# Nanobody replacements against a bacterial HicA family toxin

The target is a bacterial type II toxin-antitoxin system HicA family toxin.

Target sequence: MKLPRDLGGVELARLLCKHFGYRQVNQEGSHMILQTDAPRSHRLSVPAHPVLRPGTLNAILRAVADAKGIAKEDILRHL

Starting nanobody, numbered sequentially along the chain: QVQLQESGGGLVQAGGSLRLSCAVSGSNFDILLMDWYRQAPGKQRELVASLIDEDGGNYADSVKGRFTITRDNAKNTVYLQMNSLKPEDTAVYYCHARVLLLGGGRRRENYWGQGTQVTVSS

Co-folded model of the target and the binder:
């Protein structure tokens, strides 16, 4: 699956909260700090850029996939 | 069509508070990305707050700690609680919605309310 080229940080953060068990616990400058407690505690920083650079998006997706024990493709199906 | 109706603006002294409301109709509230923007005279419209989840928001640096965005799902309403208001908060405040449709065949469209004036006197 290809990475979306028009996805913003706020959109991604909302998707992660809605479908992947994250909640926002803080904001640091232009970054939303998301937390999940399942299967293990994981904290994730998502920049609130209108459009995420592909490298940043890919890094976030891999971090979520690793934390949740799922494939990156499972996340991409929601994108 | 999504329709947005703002209310709650007015005149307030510095240090005071206002609560803005945005009633949302014409779409499933759950699939909307909801924001507040503002525009001061002679300035560009700027993002003030975005609703992330039930309890979380993303805020412009100038308002963080003073403003809170919330939602009431039963009333299909988004709120902006504005505390510790300053004269520089004087602006027209706009409710904004965008349909969150990822990978669908529909265009993502922006919907704006009419705006509500907030005036903060010193």
């Amino acid at each position: 699956m290809k990475l979306p080229r028009d996805l913003g940080g706020v959109e991604l953060a909302r998707l992660l909260c809605k479908h992947f068990g994250y909640r926002q616990v803080n904001q640091e400058g232009s970054h939303m700090i998301l937390q999940t407690d399942a299967p293990r505690s994981h904290r994730l920083s998502v920049p609130a850029h209108p459009v995420l650079r592909p490298g940043t998006l890919n890094a976030i997706l891999r971090a979520v996939a690793d934390a949740k024990g799922i494939a990156k493709e499972d996340i991409l199906r929601h994108l | 069509q999504v329709q947005l109706q703002e209310s709650g603006g007015g005149l307030v002294q510095a240090g005071g508070s206002l609560r803005l409301s945005c009633a949302v109709s014409g779409s499933n509230f759950d699939i909307l990305l909801m924001d507040w923007y503002r525009q001061a005279p002679g300035k560009q419209r700027e993002l003030v707050a975005s609703l992330i989840d039930e309890d979380g928001g993303n805020y412009a640096d100038s308002v963080k700690g003073r403003f809170t965005i919330t939602r009431d799902n039963a009333k299909n309403t988004v709120y902006l609680q504005m505390n510790s208001l300053k004269p520089e908060d004087t602006a027209v405040y706009y409710c904004h919605a965008r349909v969150l449709l990822l990978g669908g065949g529909r265009r993502r469209e922006n919907y704006w309310g009419q705006g509500t004036q907030v005036t903060v006197s010193s």

All structures and binding effects described here are computed predictions, and none has been measured.

## CDR2 near the target's Val10

Trial 1 makes S50M in the starting design, the initial parent sequence. The binder's Ser50 rests against the target's Val10. The variant comes out behind in the prediction and is dropped. No reliable bound arrangement emerges, perhaps because the site suits a small side chain and methionine crowds it.

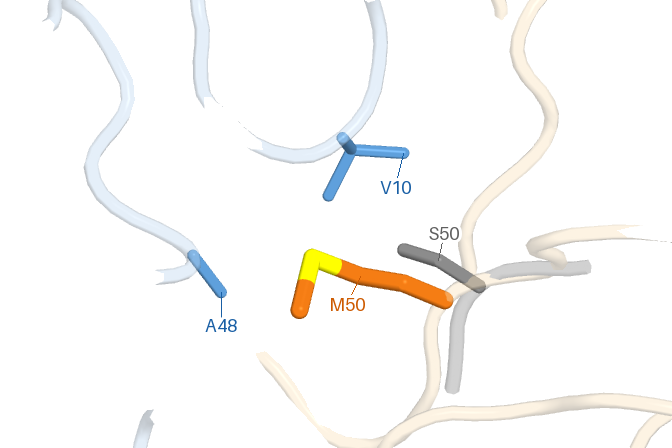
S50M near the target's Val10 and Ala48, with the old side chain gray, the new one orange and target residues blue. Here and below, any dashes link polar atoms that lie close in one sampled model; the description keeps to bonds found in a majority of the models.

## CDR3 and the target's acidic residues

Trial 2 is R98K, at a CDR3 arginine that forms a salt bridge with the target's Glu11. Lysine comes out ahead in the prediction and joins the parent sequence. It keeps the salt bridge and also lies against Glu11, so the slimmer side chain may fit better while supplying the same positive charge.

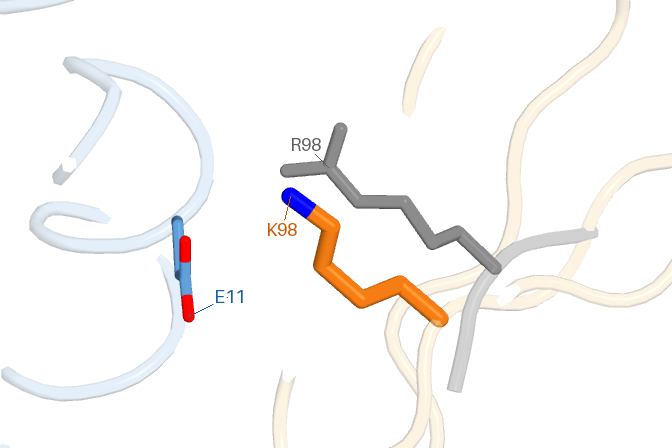
R98K beside the target's Glu11.

In trial 3, R108S replaces another CDR3 arginine, which in the current parent sequence touches the target's Asp6 and pairs with its charge. The prediction puts serine behind, and arginine stays. Short and neutral, Ser108 makes no lasting contact with the target, so the lost charge pair is the likely cost.

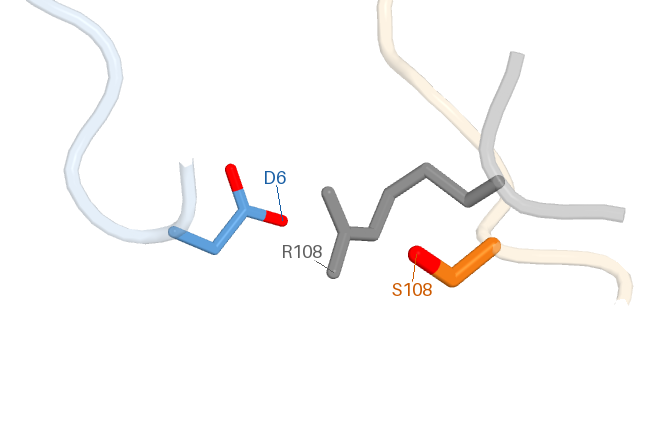
R108S with the target's Asp6.

## CDR2 along the target's strands

Trial 4 tests N58G. The binder's Asn58 hydrogen bonds to the target's Gln27 and leans on Met32. This variant comes out far behind in the prediction and is discarded. Its placement on the target is uncertain. Glycine probably leaves that surface uncovered, and it may also loosen the binder's backbone.

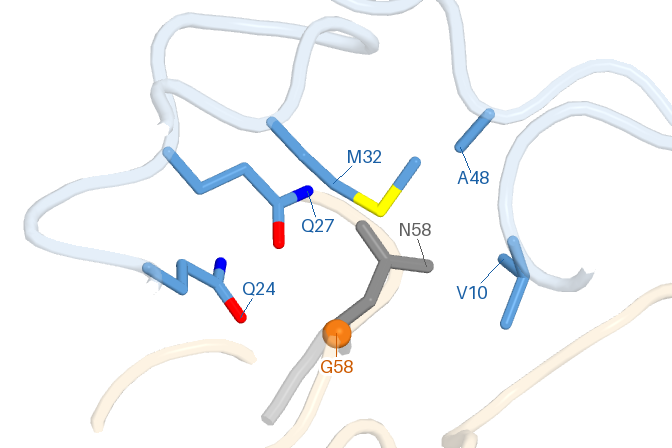
N58G among the target's Val10, Gln24, Gln27, Met32 and Ala48.

D53N, in trial 5, alters a binder aspartate that touches the target's Cys17 and hydrogen bonds to the backbone of Gln24. Asparagine finishes behind in the prediction, so aspartate remains. There is no dependable complex to inspect. The two side chains are similar in size, which suggests that the charged carboxylate is the better partner for that backbone.

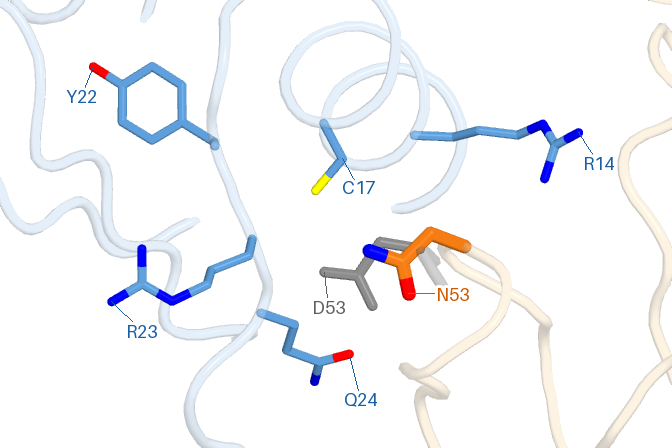
D53N near the target's Arg14, Cys17, Arg23 and Gln24.

Trial 6 returns to the binder's Ser50, still against the target's Val10, with S50Y. In the prediction it lands behind the parent sequence, which stands. Tyr50 reaches the target's Val10, Met32 and Ala48, but its neighbors rearrange. The binder's Gly57 loses its backbone hydrogen bond to Gln24, while its Asn58 leaves Met32 and shifts its hydrogen bond from Gln27 to Gln24. As with methionine, bulk here seems to disturb the surrounding fit.

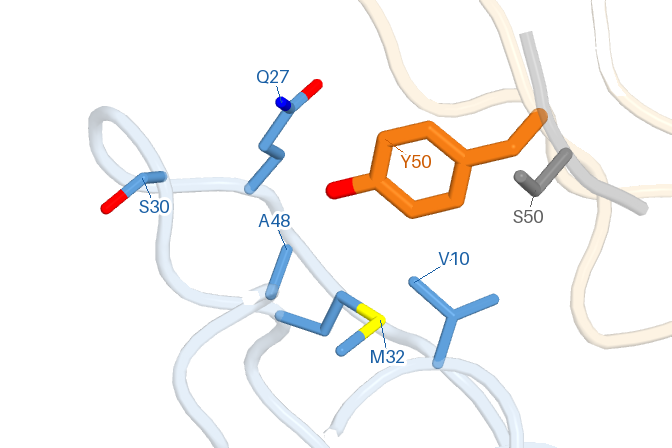
S50Y with the target's Val10, Gln27, Ser30, Met32 and Ala48.

Trial 7 makes Y59F, where the binder's Tyr59 hydrogen bonds through its backbone to the target's Gln27. The two versions come out level in the prediction, and tyrosine is retained. Phe59 keeps the bond, as expected for a contact that does not use the hydroxyl. Elsewhere the binder's Arg108 gains a salt bridge to the target's Glu11, without evident benefit.

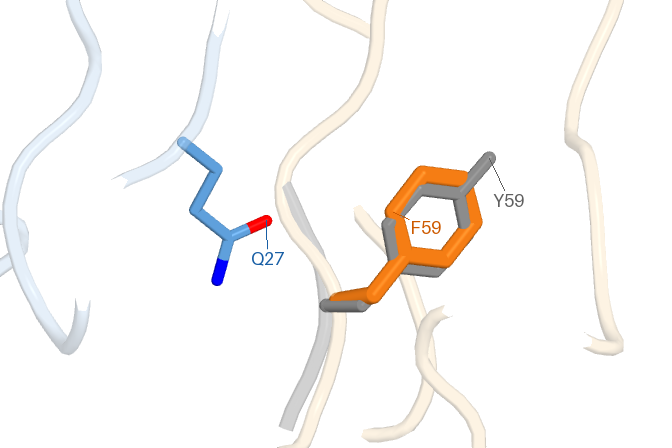
Y59F beside the target's Gln27.

In trial 8, N58Y replaces the binder asparagine that bonds to the target's Gln27 and touches Met32. Tyrosine comes out far ahead in the prediction and enters the parent sequence. The hydrogen bond is gone, but the ring spreads over the target's Val10, Gln27, Ser30, Met32 and Ala48. Together with the glycine result, this suggests that covering the partly nonpolar patch matters more than the original polar contact.

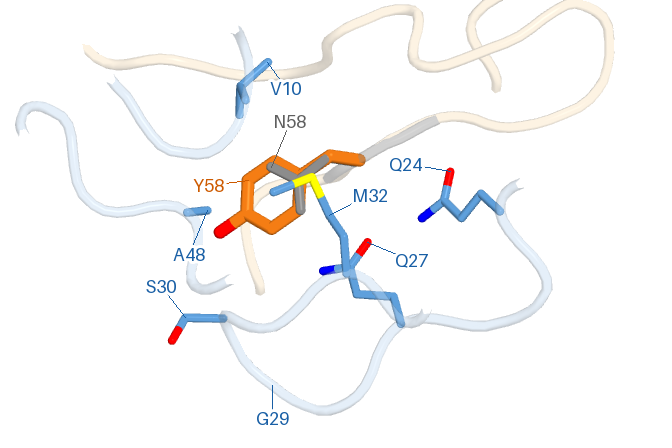
N58Y among the target's Val10, Gln27, Ser30, Met32 and Ala48.

## The CDR1 and CDR3 edges

Trial 9 is N28F, at a CDR1 asparagine with no consistent target contact. The prediction places it about even with the parent sequence, and it is not adopted. Phe28 also stays clear of the target. Small exchanges elsewhere may cancel out: for example, the backbone of the binder's Ile52 gains a hydrogen bond to the target's Arg14, while its Leu100 leaves Glu11 and Arg14.

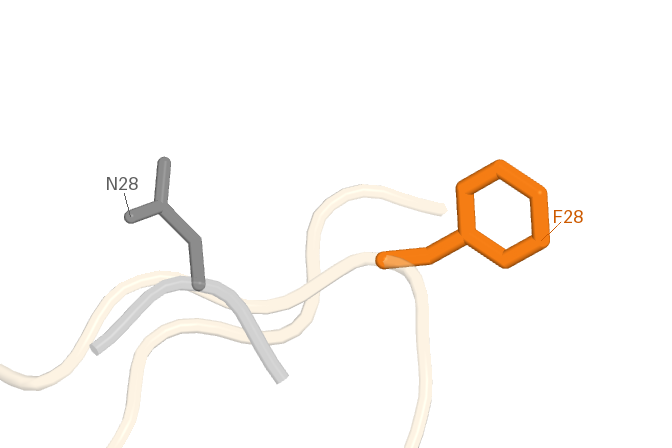
N28F, with the old binder laid onto the new pose and no target residue close enough to be drawn.

Trial 10 introduces R108I, where the binder's Arg108 forms a salt bridge with the target's Asp6. Isoleucine falls behind in the prediction and is set aside. It finds no stable contact, and the binder's Leu102 loses touch with the target's His78, although its Arg106 takes over the pairing with Asp6. Neither a small polar nor a hydrophobic residue matches arginine here, which points to a value in its reach and charge.

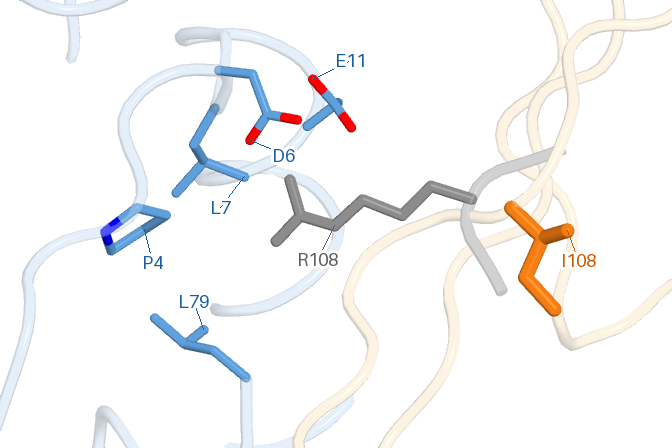
R108I near the target's Pro4, Asp6, Leu7, Glu11 and Leu79.

## CDR2 and CDR1 against the target's helix

In trial 11, I52E changes a CDR2 isoleucine nestled against the target's Ala13, Gln24 and Met32. The result is far behind in the prediction, and isoleucine stays. The variant has no trustworthy bound position. A plausible reason is the cost of taking a carboxylate out of water and into a largely nonpolar site.

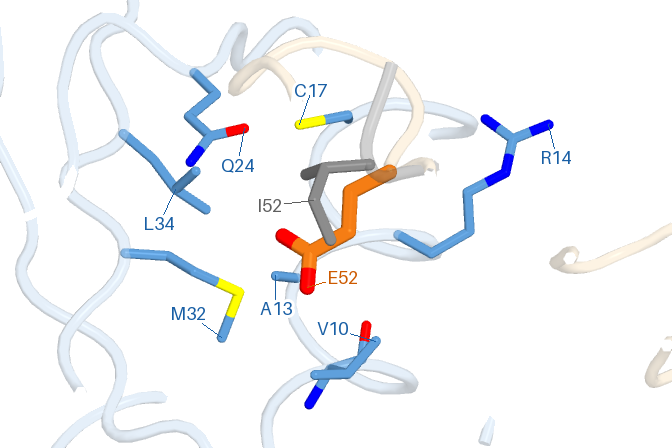
I52E, laid onto the earlier design's pose, with the target's Val10, Ala13, Gln24 and Met32.

Trial 12 makes L51N next door, where the binder's Leu51 only grazes the target's Arg14. It comes out neither ahead nor behind in the prediction, leaving the parent sequence unchanged. Asn51 is just as marginal a contact, so this side chain probably contributes little. The binder's Asp30 loses its backbone hydrogen bond to the target's Lys18 at no apparent cost.

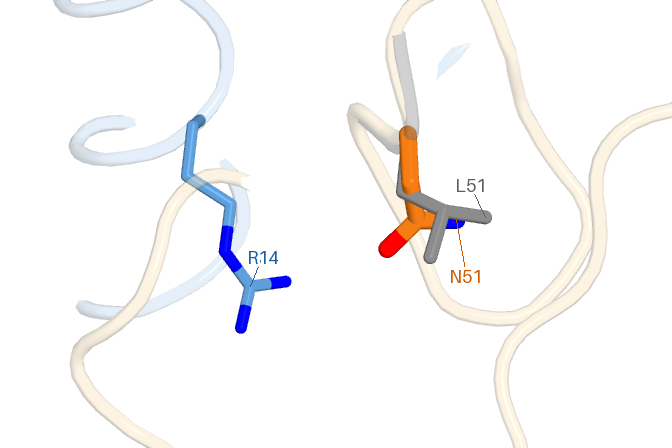
L51N beside the target's Arg14.

I52L, in trial 13, again replaces the binder isoleucine that meets the target's Ala13, Gln24 and Met32. The prediction leaves leucine behind, and it is not kept. Leu52 holds on to Gln24 and Met32 but misses Ala13. Since leucine has the same size and nonpolar character, the site appears sensitive to where the side chain branches.

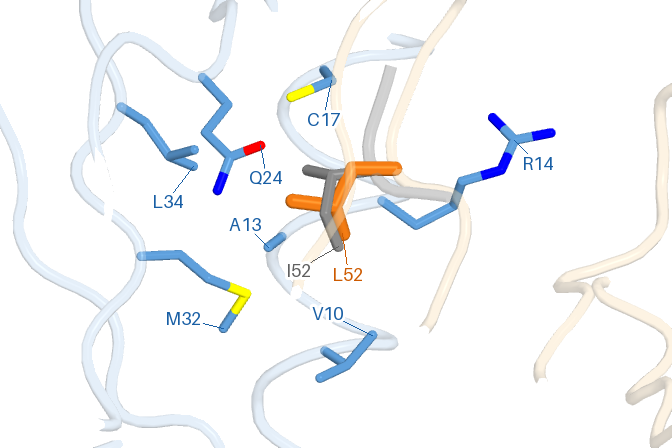
I52L with the target's Ala13, Gln24 and Met32.

Trial 14 tests L33W in CDR1, where the binder's Leu33 sits against the target's Val10, Glu11 and Arg14. Tryptophan comes out far behind in the prediction, so leucine remains. No convincing complex forms. The large, rigid ring system probably cannot fit so close to the target's helix.

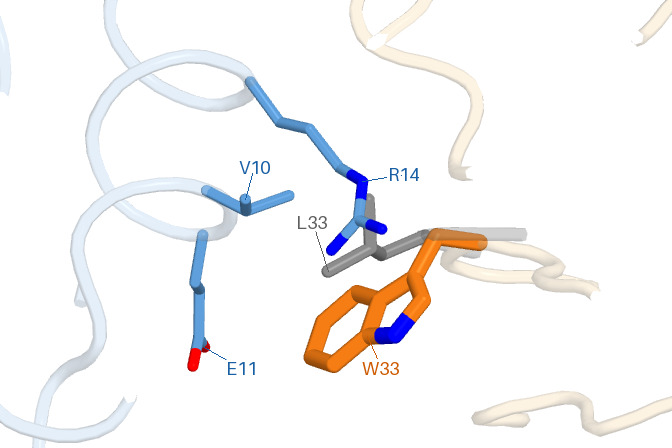
L33W against the target's Val10, Glu11 and Arg14.

Trial 15 is L51F, at the binder leucine that lightly brushes the target's Arg14. Variant and parent sequence are roughly tied in the prediction, and the replacement is not carried forward. Phe51 lies against Arg14, and the backbone of the binder's Ile52 gains a hydrogen bond to that arginine. These contacts bring no clear advantage, and with asparagine also tolerated, the position seems permissive.

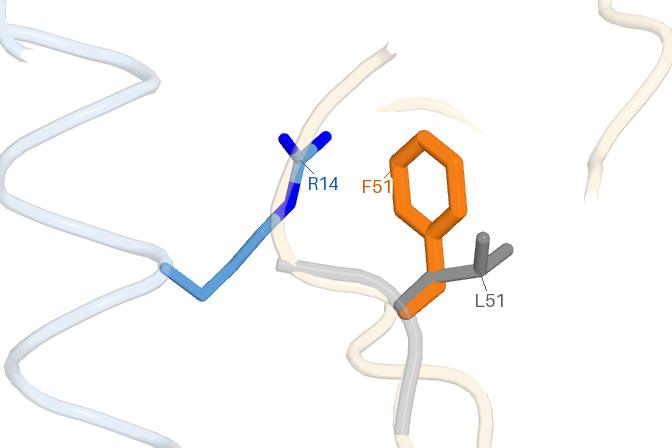
L51F beside the target's Arg14.

## Charged side chains along the target's helix

In trial 16, K98E reverses the charge of the binder lysine that touches the target's Glu11 and forms a salt bridge with it. Glutamate ends up behind in the prediction, and lysine is kept. Glu98 still contacts Glu11, but now like charges meet. The binder's Leu100 also leaves the target's Glu11 and Arg14, and its Asp30 loses the bond to Lys18. Repulsion in place of attraction is the likely cause.

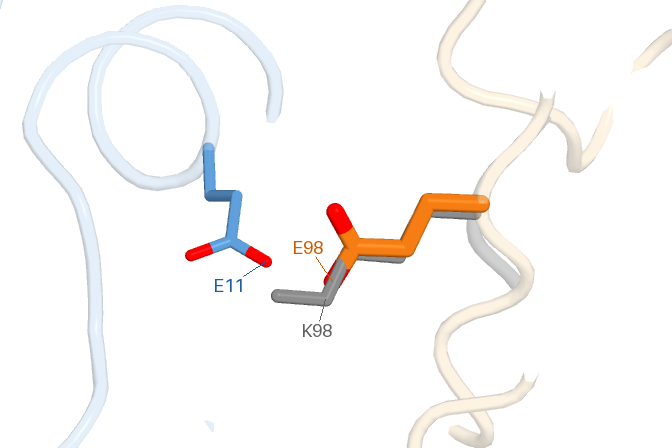
K98E beside the target's Glu11.

Trial 17 makes D30E in CDR1, where the binder's Asp30 hydrogen bonds through its backbone to the target's Lys18. Glutamate comes out ahead in the prediction and becomes part of the parent sequence. Glu30 forms a salt bridge with Lys18, probably because the extra methylene brings its charge within reach. The backbones of the binder's Leu32 and Leu51 also gain hydrogen bonds to the target's Arg14. Some packing is lost in exchange: the binder's Leu33, Ile52 and Leu100 leave the target's Arg14, Ala13 and Glu11, respectively.

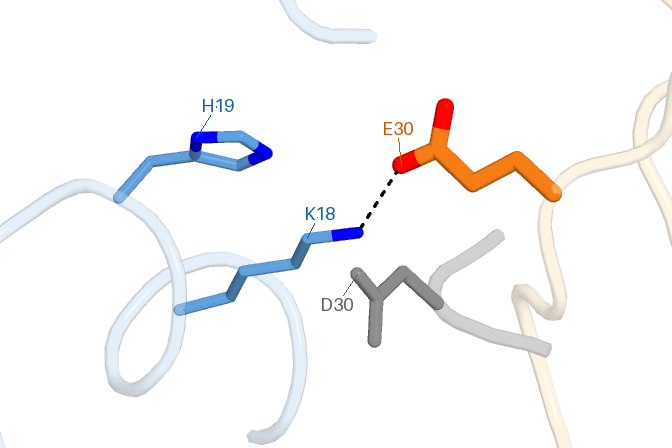
D30E near the target's Lys18 and His19, with the old binder laid onto the new pose.

## The whole interface

The best design overall carries D30E/N58Y/R98K. It comes out far ahead of the starting nanobody in the prediction, with a confidently modelled interface.

Final sequence: QVQLQESGGGLVQAGGSLRLSCAVSGSNFEILLMDWYRQAPGKQRELVASLIDEDGGYYADSVKGRFTITRDNAKNTVYLQMNSLKPEDTAVYYCHAKVLLLGGGRRRENYWGQGTQVTVSS

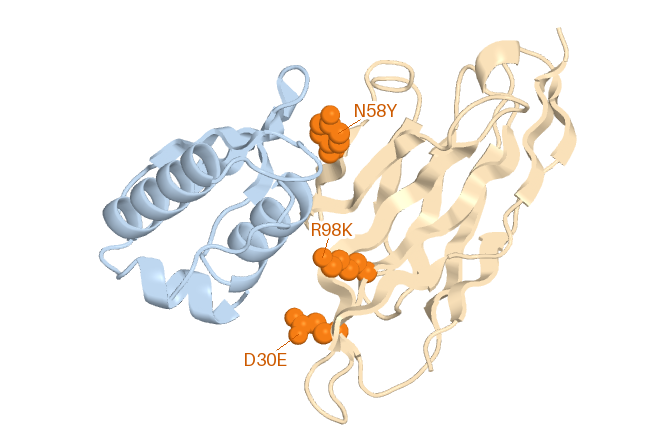
The whole final complex, with the target pale blue, the binder pale orange and the side chains that differ from the start as orange spheres.

The predictions favor a closely fitted CDR2 flanked by complementary charges. The largest predicted gain comes from tyrosine at binder position 58, which in the final complex covers the target's Gln27, Ser30, Met32 and Ala48. Around it, the binder does best with a small serine at 50 against the target's Val10, isoleucine at 52 against Gln24 and Met32, and aspartate at 53 bonded to the backbone of Gln24. In CDR1, a moderately sized leucine at 33 suits the target's Val10 and Glu11.

For charge, the predictions prefer lysine at binder position 98 opposite the target's Glu11 and glutamate at 30 opposite Lys18. Arginine at 108 also fares better than either replacement, though its partner varies and it has no steady contact in the final complex. The binder's backbone at 32, 51, 57 and 59 supplies hydrogen bonds to the target's Arg14, Gln24 and Gln27, and the side chains tried at 28, 51 and 59 make little predicted difference.

The predictions argue against added bulk at binder positions 33 and 50, glycine at 58, a charge or different branching at 52, a neutral amide at 53, and an acid facing the target's Glu11.